Binder variants against Microcin J25-processing protein McjB C-terminal domain-containing protein

Target, from Gammaproteobacteria: MALEESMNSKIWLKNIDRISLCSASVDYKAKKAFKAVLNWIVKNNYRGGCHDTSAALHILLEEQGVKSSLCIGEVKIDEQSFFDHSWVTVDDLVLDASVCMPNIGGYAFPPVFASKDLLTLDVPQIYYGERSPVGFDSEAKFVSTASLSEYSTGHLDDPNKLWSLTKTLAKEAGVKVNAGKLKDQYGAVMQTCSLRLNPLTNNCNGSIYAALQLPAELGVS

Starting minibinder: SYERLARAITERLDEVMRRFGVSEDTIRRFKDALDRVLESFRHEKGNKKSEKDFLEDLQKHVQELVQHVFRKYPRSLINDLLEAVREVIAEH

Here is the predicted structure of the unmutated complex.
Amino acid sequence: MALEESMNSKIWLKNIDRISLCSASVDYKAKKAFKAVLNWIVKNNYRGGCHDTSAALHILLEEQGVKSSLCIGEVKIDEQSFFDHSWVTVDDLVLDASVCMPNIGGYAFPPVFASKDLLTLDVPQIYYGERSPVGFDSEAKFVSTASLSEYSTGHLDDPNKLWSLTKTLAKEAGVKVNAGKLKDQYGAVMQTCSLRLNPLTNNCNGSIYAALQLPAELGVS
Amino acid sequence: SYERLARAITERLDEVMRRFGVSEDTIRRFKDALDRVLESFRHEKGNKKSEKDFLEDLQKHVQELVQHVFRKYPRSLINDLLEAVREVIAEH
């Protein structure tokens, strides 16, 4: 286990350095944060933590002045296989470290940096923001409508887990944060829903959250 | 030597890909990714691991690359590539 993850981490981390974002300043800052998050996920075998780690990555980018979007949506593997997921975008390019460490029973894929697969340096073989016939499960539905404060307190065993994780990752990344103020600064953040509900664009009153508030009686169970 | 093993892996997989009619562009992209994996393992060859553990780990990662790149290709190609990796490493 540890040996396998070490070699994957070495391969992926080296490949990050072969990718360039448009701005040299953004590139350096994004890589610094992304490498810290990826390395932490692999080192700790942190499975199924896409919401936690994507939120933390978003915060680390924003603390460095890198504009990013915290996204939740479905990812298509093929016509019959979808999964609910969270990721980050910078300049509309996908940053996804957690996809390499799914919950048990899920499919693992190489991490994605700047919309490139970190094993092949090609476009990913999975498709972000593709809607499935069944839609989000109950956890993803909750996350898609929750602020980060609400999401964090949903961790019944550790209501401060998101903030503690972000503090740990900031130290790992060498990103200066006001650890005592993270909750105040980011608690109201809402995730951007990447799903196109209907038809081709967001056609509710200009907010993805407004679209998510459409009649619950149409939702599954 | 490791260089001889790496060349044998690359040449054997190239032969299988060409036998199945894989496009030149796909072969090139795969070989670029394979070279990066092999280079990473070259730097690991001095560590405290046994040669057996090293070769098992190498085989696993090359086979994972095959499965990832050729995920949507016929199972016969995938299986021949996986077996080729195993055979080359077993001969070493």

Every structure and effect on binding described here comes from computation rather than experiment.

1. What do R36I and D57E do to the starting binder? Prediction: The design ranks far worse, so the start remains the working design. On binder helix 2, R36 lies against target R18 and L121 and hydrogen-bonds to the T120 backbone, which an isoleucine side chain cannot do. That loss may matter, but the variant cannot be placed reliably, and two mutations are involved.

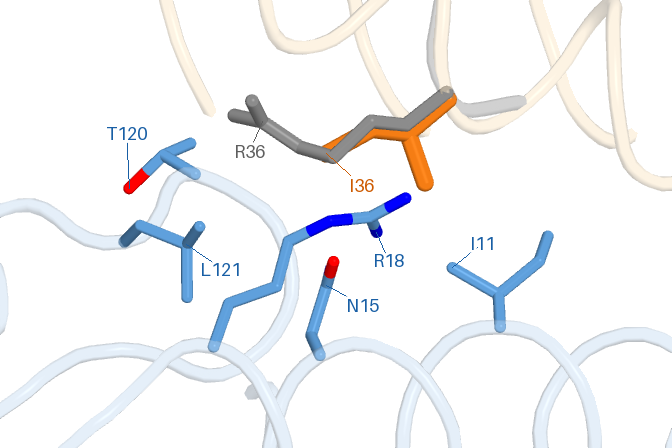
R36I overlaid on the earlier pose near target R18, T120 and L121, with the old side chain gray, the new one orange and target residues blue. In every panel, a dashed line is a polar contact in that particular model; only those that persist from model to model count as bonds in the text.

2. How does H43E, on helix 2, fare? Prediction: It scores far above the start and becomes the working design. Histidine only grazes target K14, whereas glutamate forms a salt bridge with it. Pairing that lysine with a negative charge probably explains the gain.

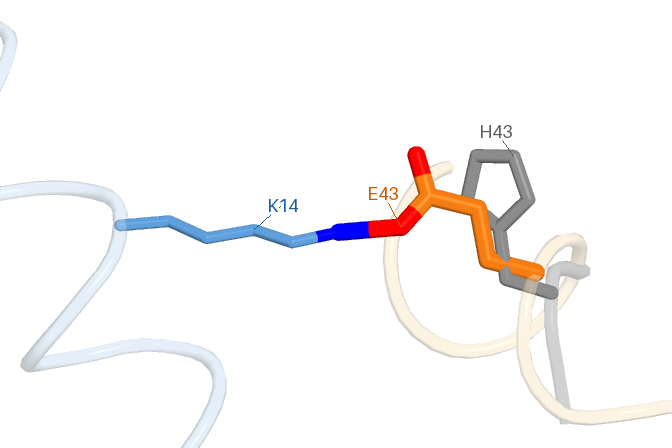
H43E beside target K14.

3. What happens with D57E alone, on helix 3? Prediction: The rank is about the same, and D57 stays. The longer side chain reaches target L3 and E4 and hydrogen-bonds to the E4 backbone, but bringing two acids together may cancel the benefit.

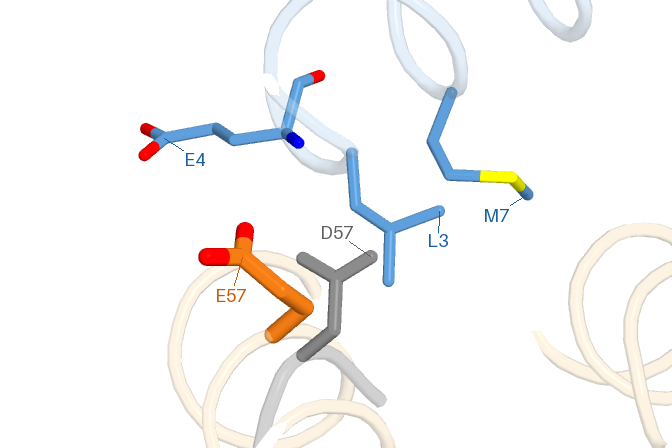
D57E with target L3, E4 and M7.

4. What is the effect of R36Y? Prediction: This design scores far below the working design and is dropped. It has no dependable placement on the target. Although arginine sits near the like charge of target R18, its flexible reach to L121 and the T120 backbone seems to suit this site better than a rigid ring.

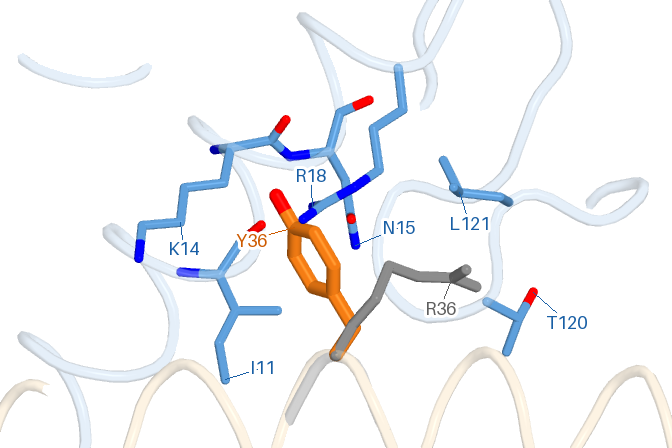
R36Y overlaid on the earlier pose near target R18, T120 and L121.

5. How do R29K and S40V, both on helix 2, perform together? Prediction: The pair ranks better, and both are carried forward. Lysine keeps the salt bridge to target D122, while valine rests against target I11, which serine only brushes. Binder K60 and H61 lose their contacts with target E4. The added nonpolar packing may outweigh that loss, though neither mutation is tested alone.

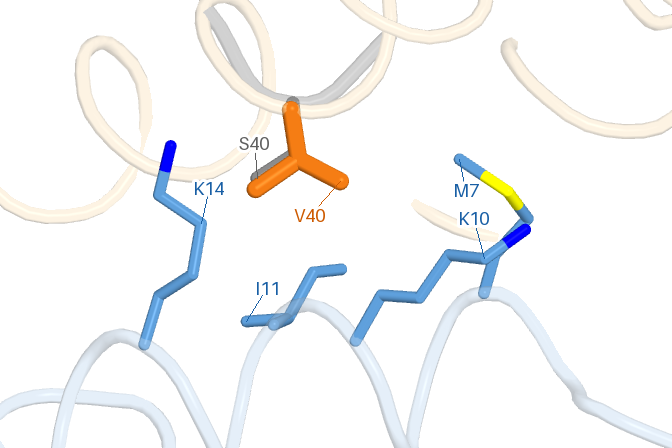
S40V among target M7, K10, I11 and K14.

6. What follows from K29Y with F41M? Prediction: The design ranks far worse, and neither mutation is kept. The binder shifts, and position 29 trades its salt bridge with target D122 for contact with target Q213. On helix 2, methionine meets target M7 as phenylalanine does. The lost charge pair is a plausible cause, but F41M may contribute.

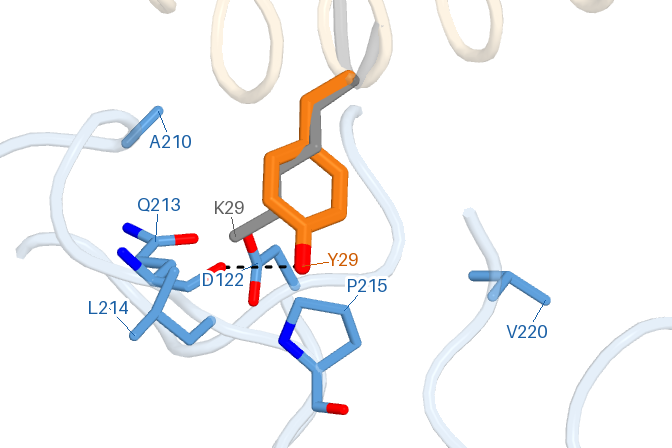
K29Y with target D122 and Q213, the old binder overlaid on the new pose.

7. What does D57E do now that the binder carries K29 and V40? Prediction: It scores about level with the working design and is left out. Glutamate again reaches target L3 and E4, and binder R36 gains a hydrogen bond to target N15. These extra contacts bring no evident advantage.

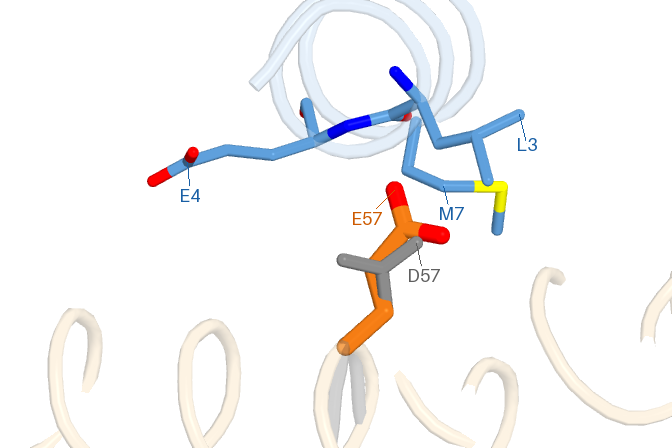
D57E near target L3, E4 and M7.

8. Where do K29R and S50N place the design? Prediction: Its rank hardly moves, and the working design stands. Either lysine or arginine pairs with target D122, suggesting that the charge matters more than which residue supplies it. Binder position 50, in a loop, makes no lasting target contact as serine or asparagine.

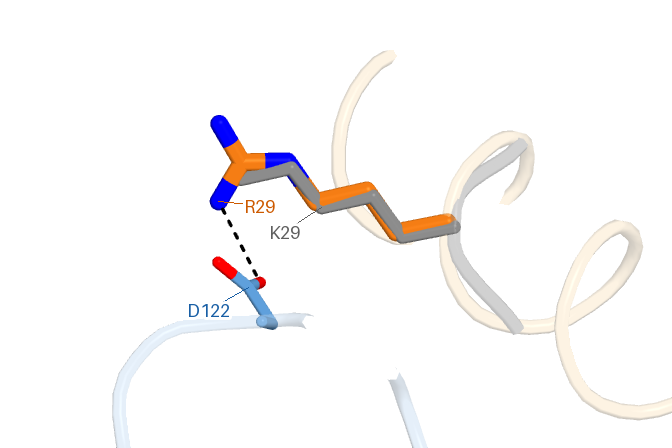
K29R beside target D122.

9. How does the binder respond to A33F, on helix 2? Prediction: It ranks far worse, so A33 stays. Alanine sits just within reach of target L119 and T120. There may be no room for a phenyl ring against this target loop, although the variant's placement is too uncertain to confirm a clash.

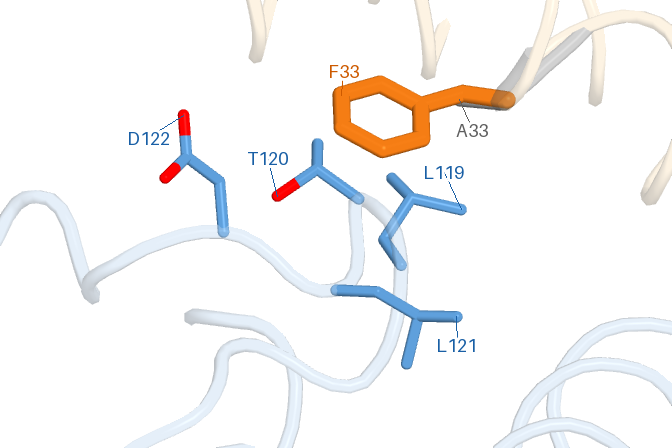
A33F overlaid on the earlier pose beside target L119, T120, L121 and D122.

10. What comes of F41L and E44D, on helix 2? Prediction: The two designs rank about equally, and the pair is not adopted. Both positions still touch target M7, and aspartate preserves the salt bridge to target K10. Elsewhere, binder V40 gains contact with target K10, and binder K72 hydrogen-bonds to the target I77 backbone. Keeping one side chain nonpolar and the other acidic appears sufficient.

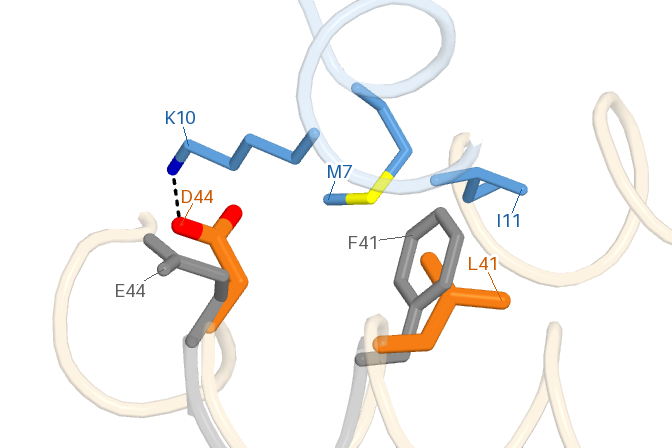
F41L and E44D with target M7, K10 and I11.

11. What does H68A, on helix 3, change? Prediction: The variant scores far below the working design and is set aside. Histidine nestles against target P110, L119 and Q125 and hydrogen-bonds to D117. Alanine retains only the backbone hydrogen bond to Q125. New bonds from binder R36 and K72 to target N15 and Y127, respectively, apparently cannot make up for the missing ring.

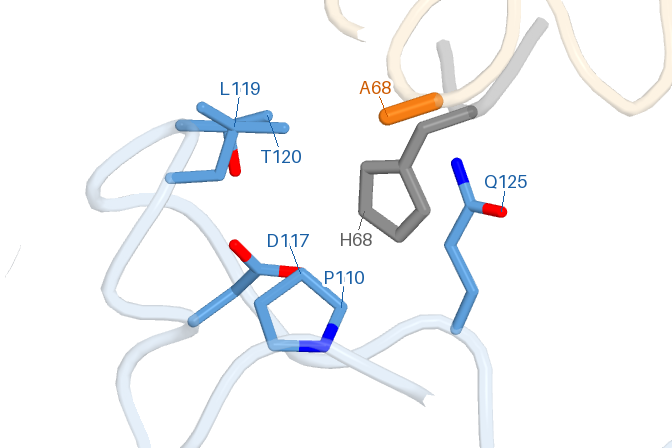
H68A among target P110, D117, L119 and Q125.

12. How does K48F combined with D57S compare? Prediction: It scores above the working design and replaces it. In a binder loop, K48 only skims target M7, whereas phenylalanine packs against both L3 and M7. Position 57 remains at the fringe of the interface. Covering the two nonpolar target residues is the likelier source of the gain, but the effects are not separated.

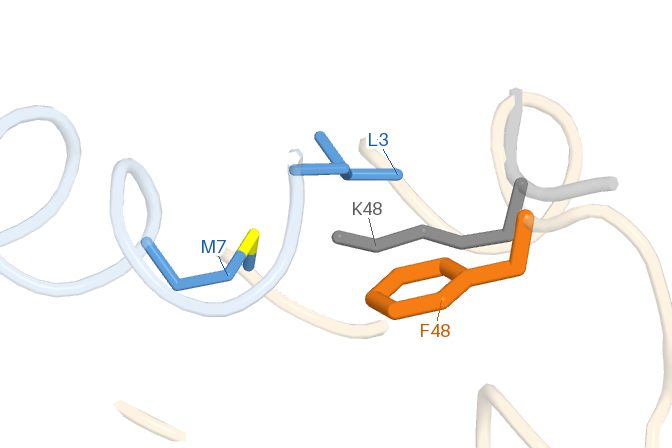
K48F beside target L3 and M7.

13. What is the result of F41P? Prediction: The design ranks far worse, and F41 is retained. Proline still touches target M7, and binder V40 and H61 even gain contacts, so the contacts do not explain the drop. Proline lacks a backbone amide hydrogen and may disrupt helix 2.

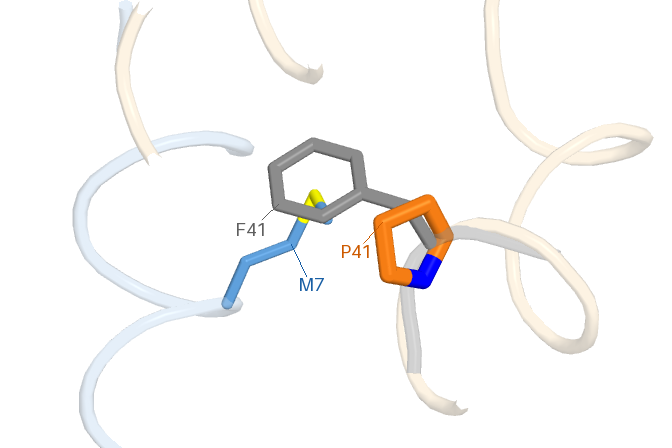
F41P beside target M7.

14. What happens when K29R accompanies V69F? Prediction: The rank is essentially unchanged, and neither is carried forward. Arginine maintains the salt bridge to target D122. On helix 3, F69 adds packing against target T120 and a backbone hydrogen bond to Q125, while binder K72 bonds to target Y127. The contacts leave the lack of gain unexplained.

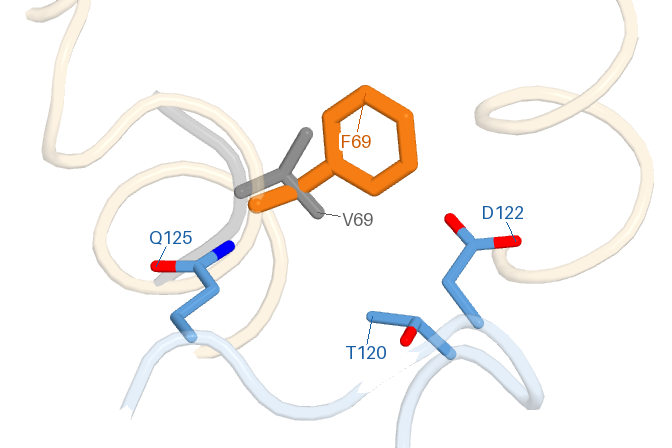
V69F near target T120, D122 and Q125.

15. How do E43I and F48L affect the design? Prediction: It ranks worse, so E43 and F48 stay. Isoleucine cannot form the salt bridge to target K14, and leucine holds on to target L3 but loses M7. Either loss could account for the decline, which comes despite a regained contact between binder K60 and target E4.

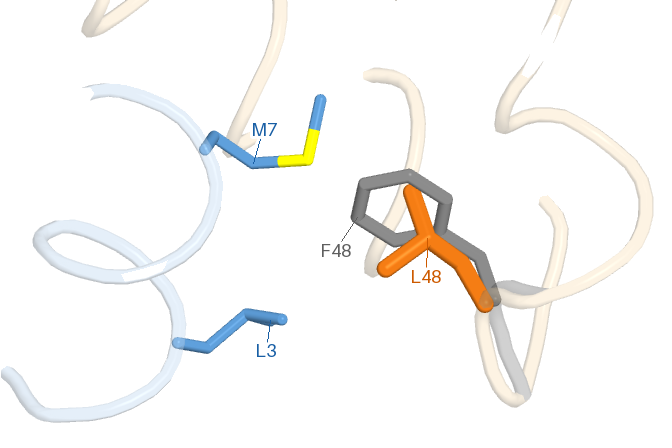
F48L with target L3 and M7.

16. Where does S57E rank? Prediction: It is about even with the working design, which keeps S57. Serine makes only glancing contact with target E4 and M7, and glutamate does likewise with L3 and M7. This position seems to contribute little.

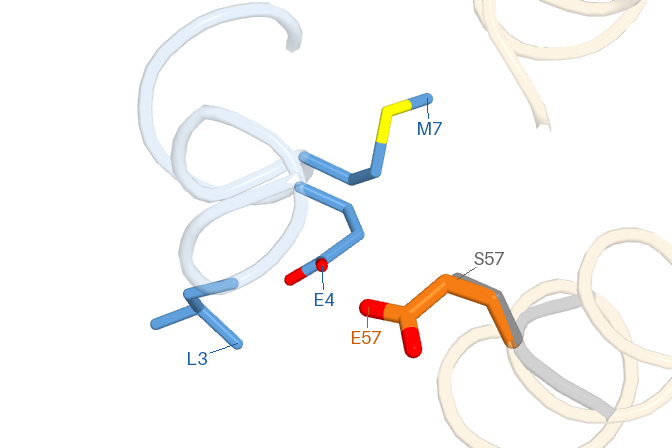
S57E near target L3, E4 and M7.

17. What do N47Y and H61W do together? Prediction: The pair scores far below the working design and is discarded. Beforehand, N47 on helix 2 scarcely reaches target L3, and H61 on helix 3 rests against target M7. The larger rings may crowd the target helix, but the variant has no trustworthy pose, and neither mutation can be singled out.

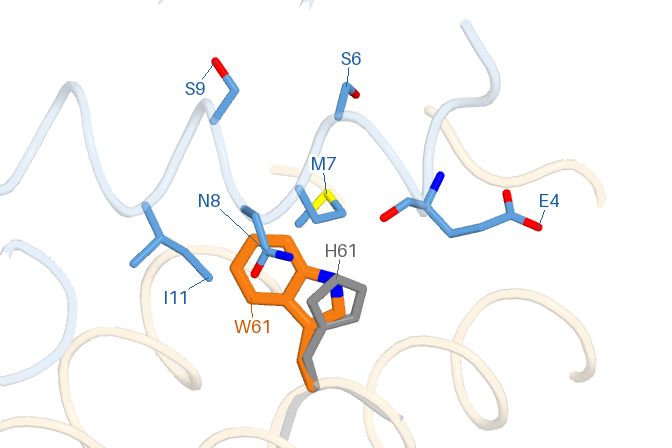
H61W overlaid on the earlier pose near target E4, M7, N8 and I11.

The best overall is design 12, which carries R29K, S40V, H43E, K48F and D57S. It ranks far better than the start, and its interface is modelled with confidence.

Its sequence: SYERLARAITERLDEVMRRFGVSEDTIRKFKDALDRVLEVFREEKGNFKSEKDFLESLQKHVQELVQHVFRKYPRSLINDLLEAVREVIAEH

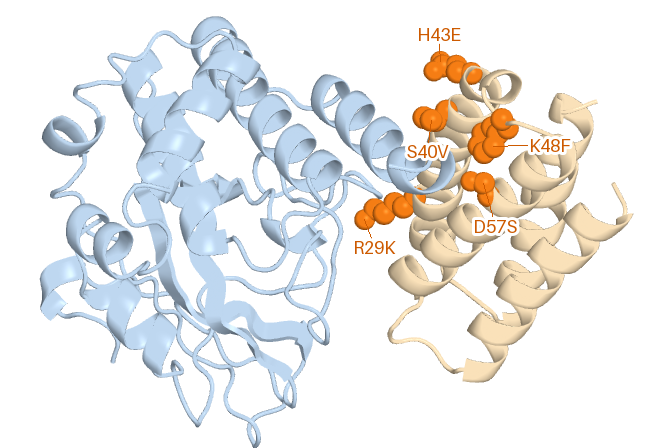
The whole final complex, with the target pale blue, the binder pale orange and side chains that differ from the start as orange spheres.

What does this target want from a binder? Along the target's N-terminal helical surface, the predictions favor nonpolar side chains: binder V37 and V40 against I11, phenylalanine or leucine at 41 against M7, and F48 across L3 and M7, with H61 also meeting M7. They favor complementary charges too, most clearly glutamate at 43 for target K14, along with an acid at 44 near target K10 and lysine or arginine at 29 for target D122.

Against the target's loops, the predicted interface rests on binder R36 at T120 and L121, L65 at L119, and H68 at P110, D117, L119 and Q125. Both R36 and H68 combine packing with hydrogen bonding, and the predictions argue against replacing them. They also disfavor a bulky ring at 33, proline at 41, and the pairs K29Y with F41M, E43I with F48L, and N47Y with H61W. Extra contacts from binder positions 57 and 69 bring no clear predicted benefit.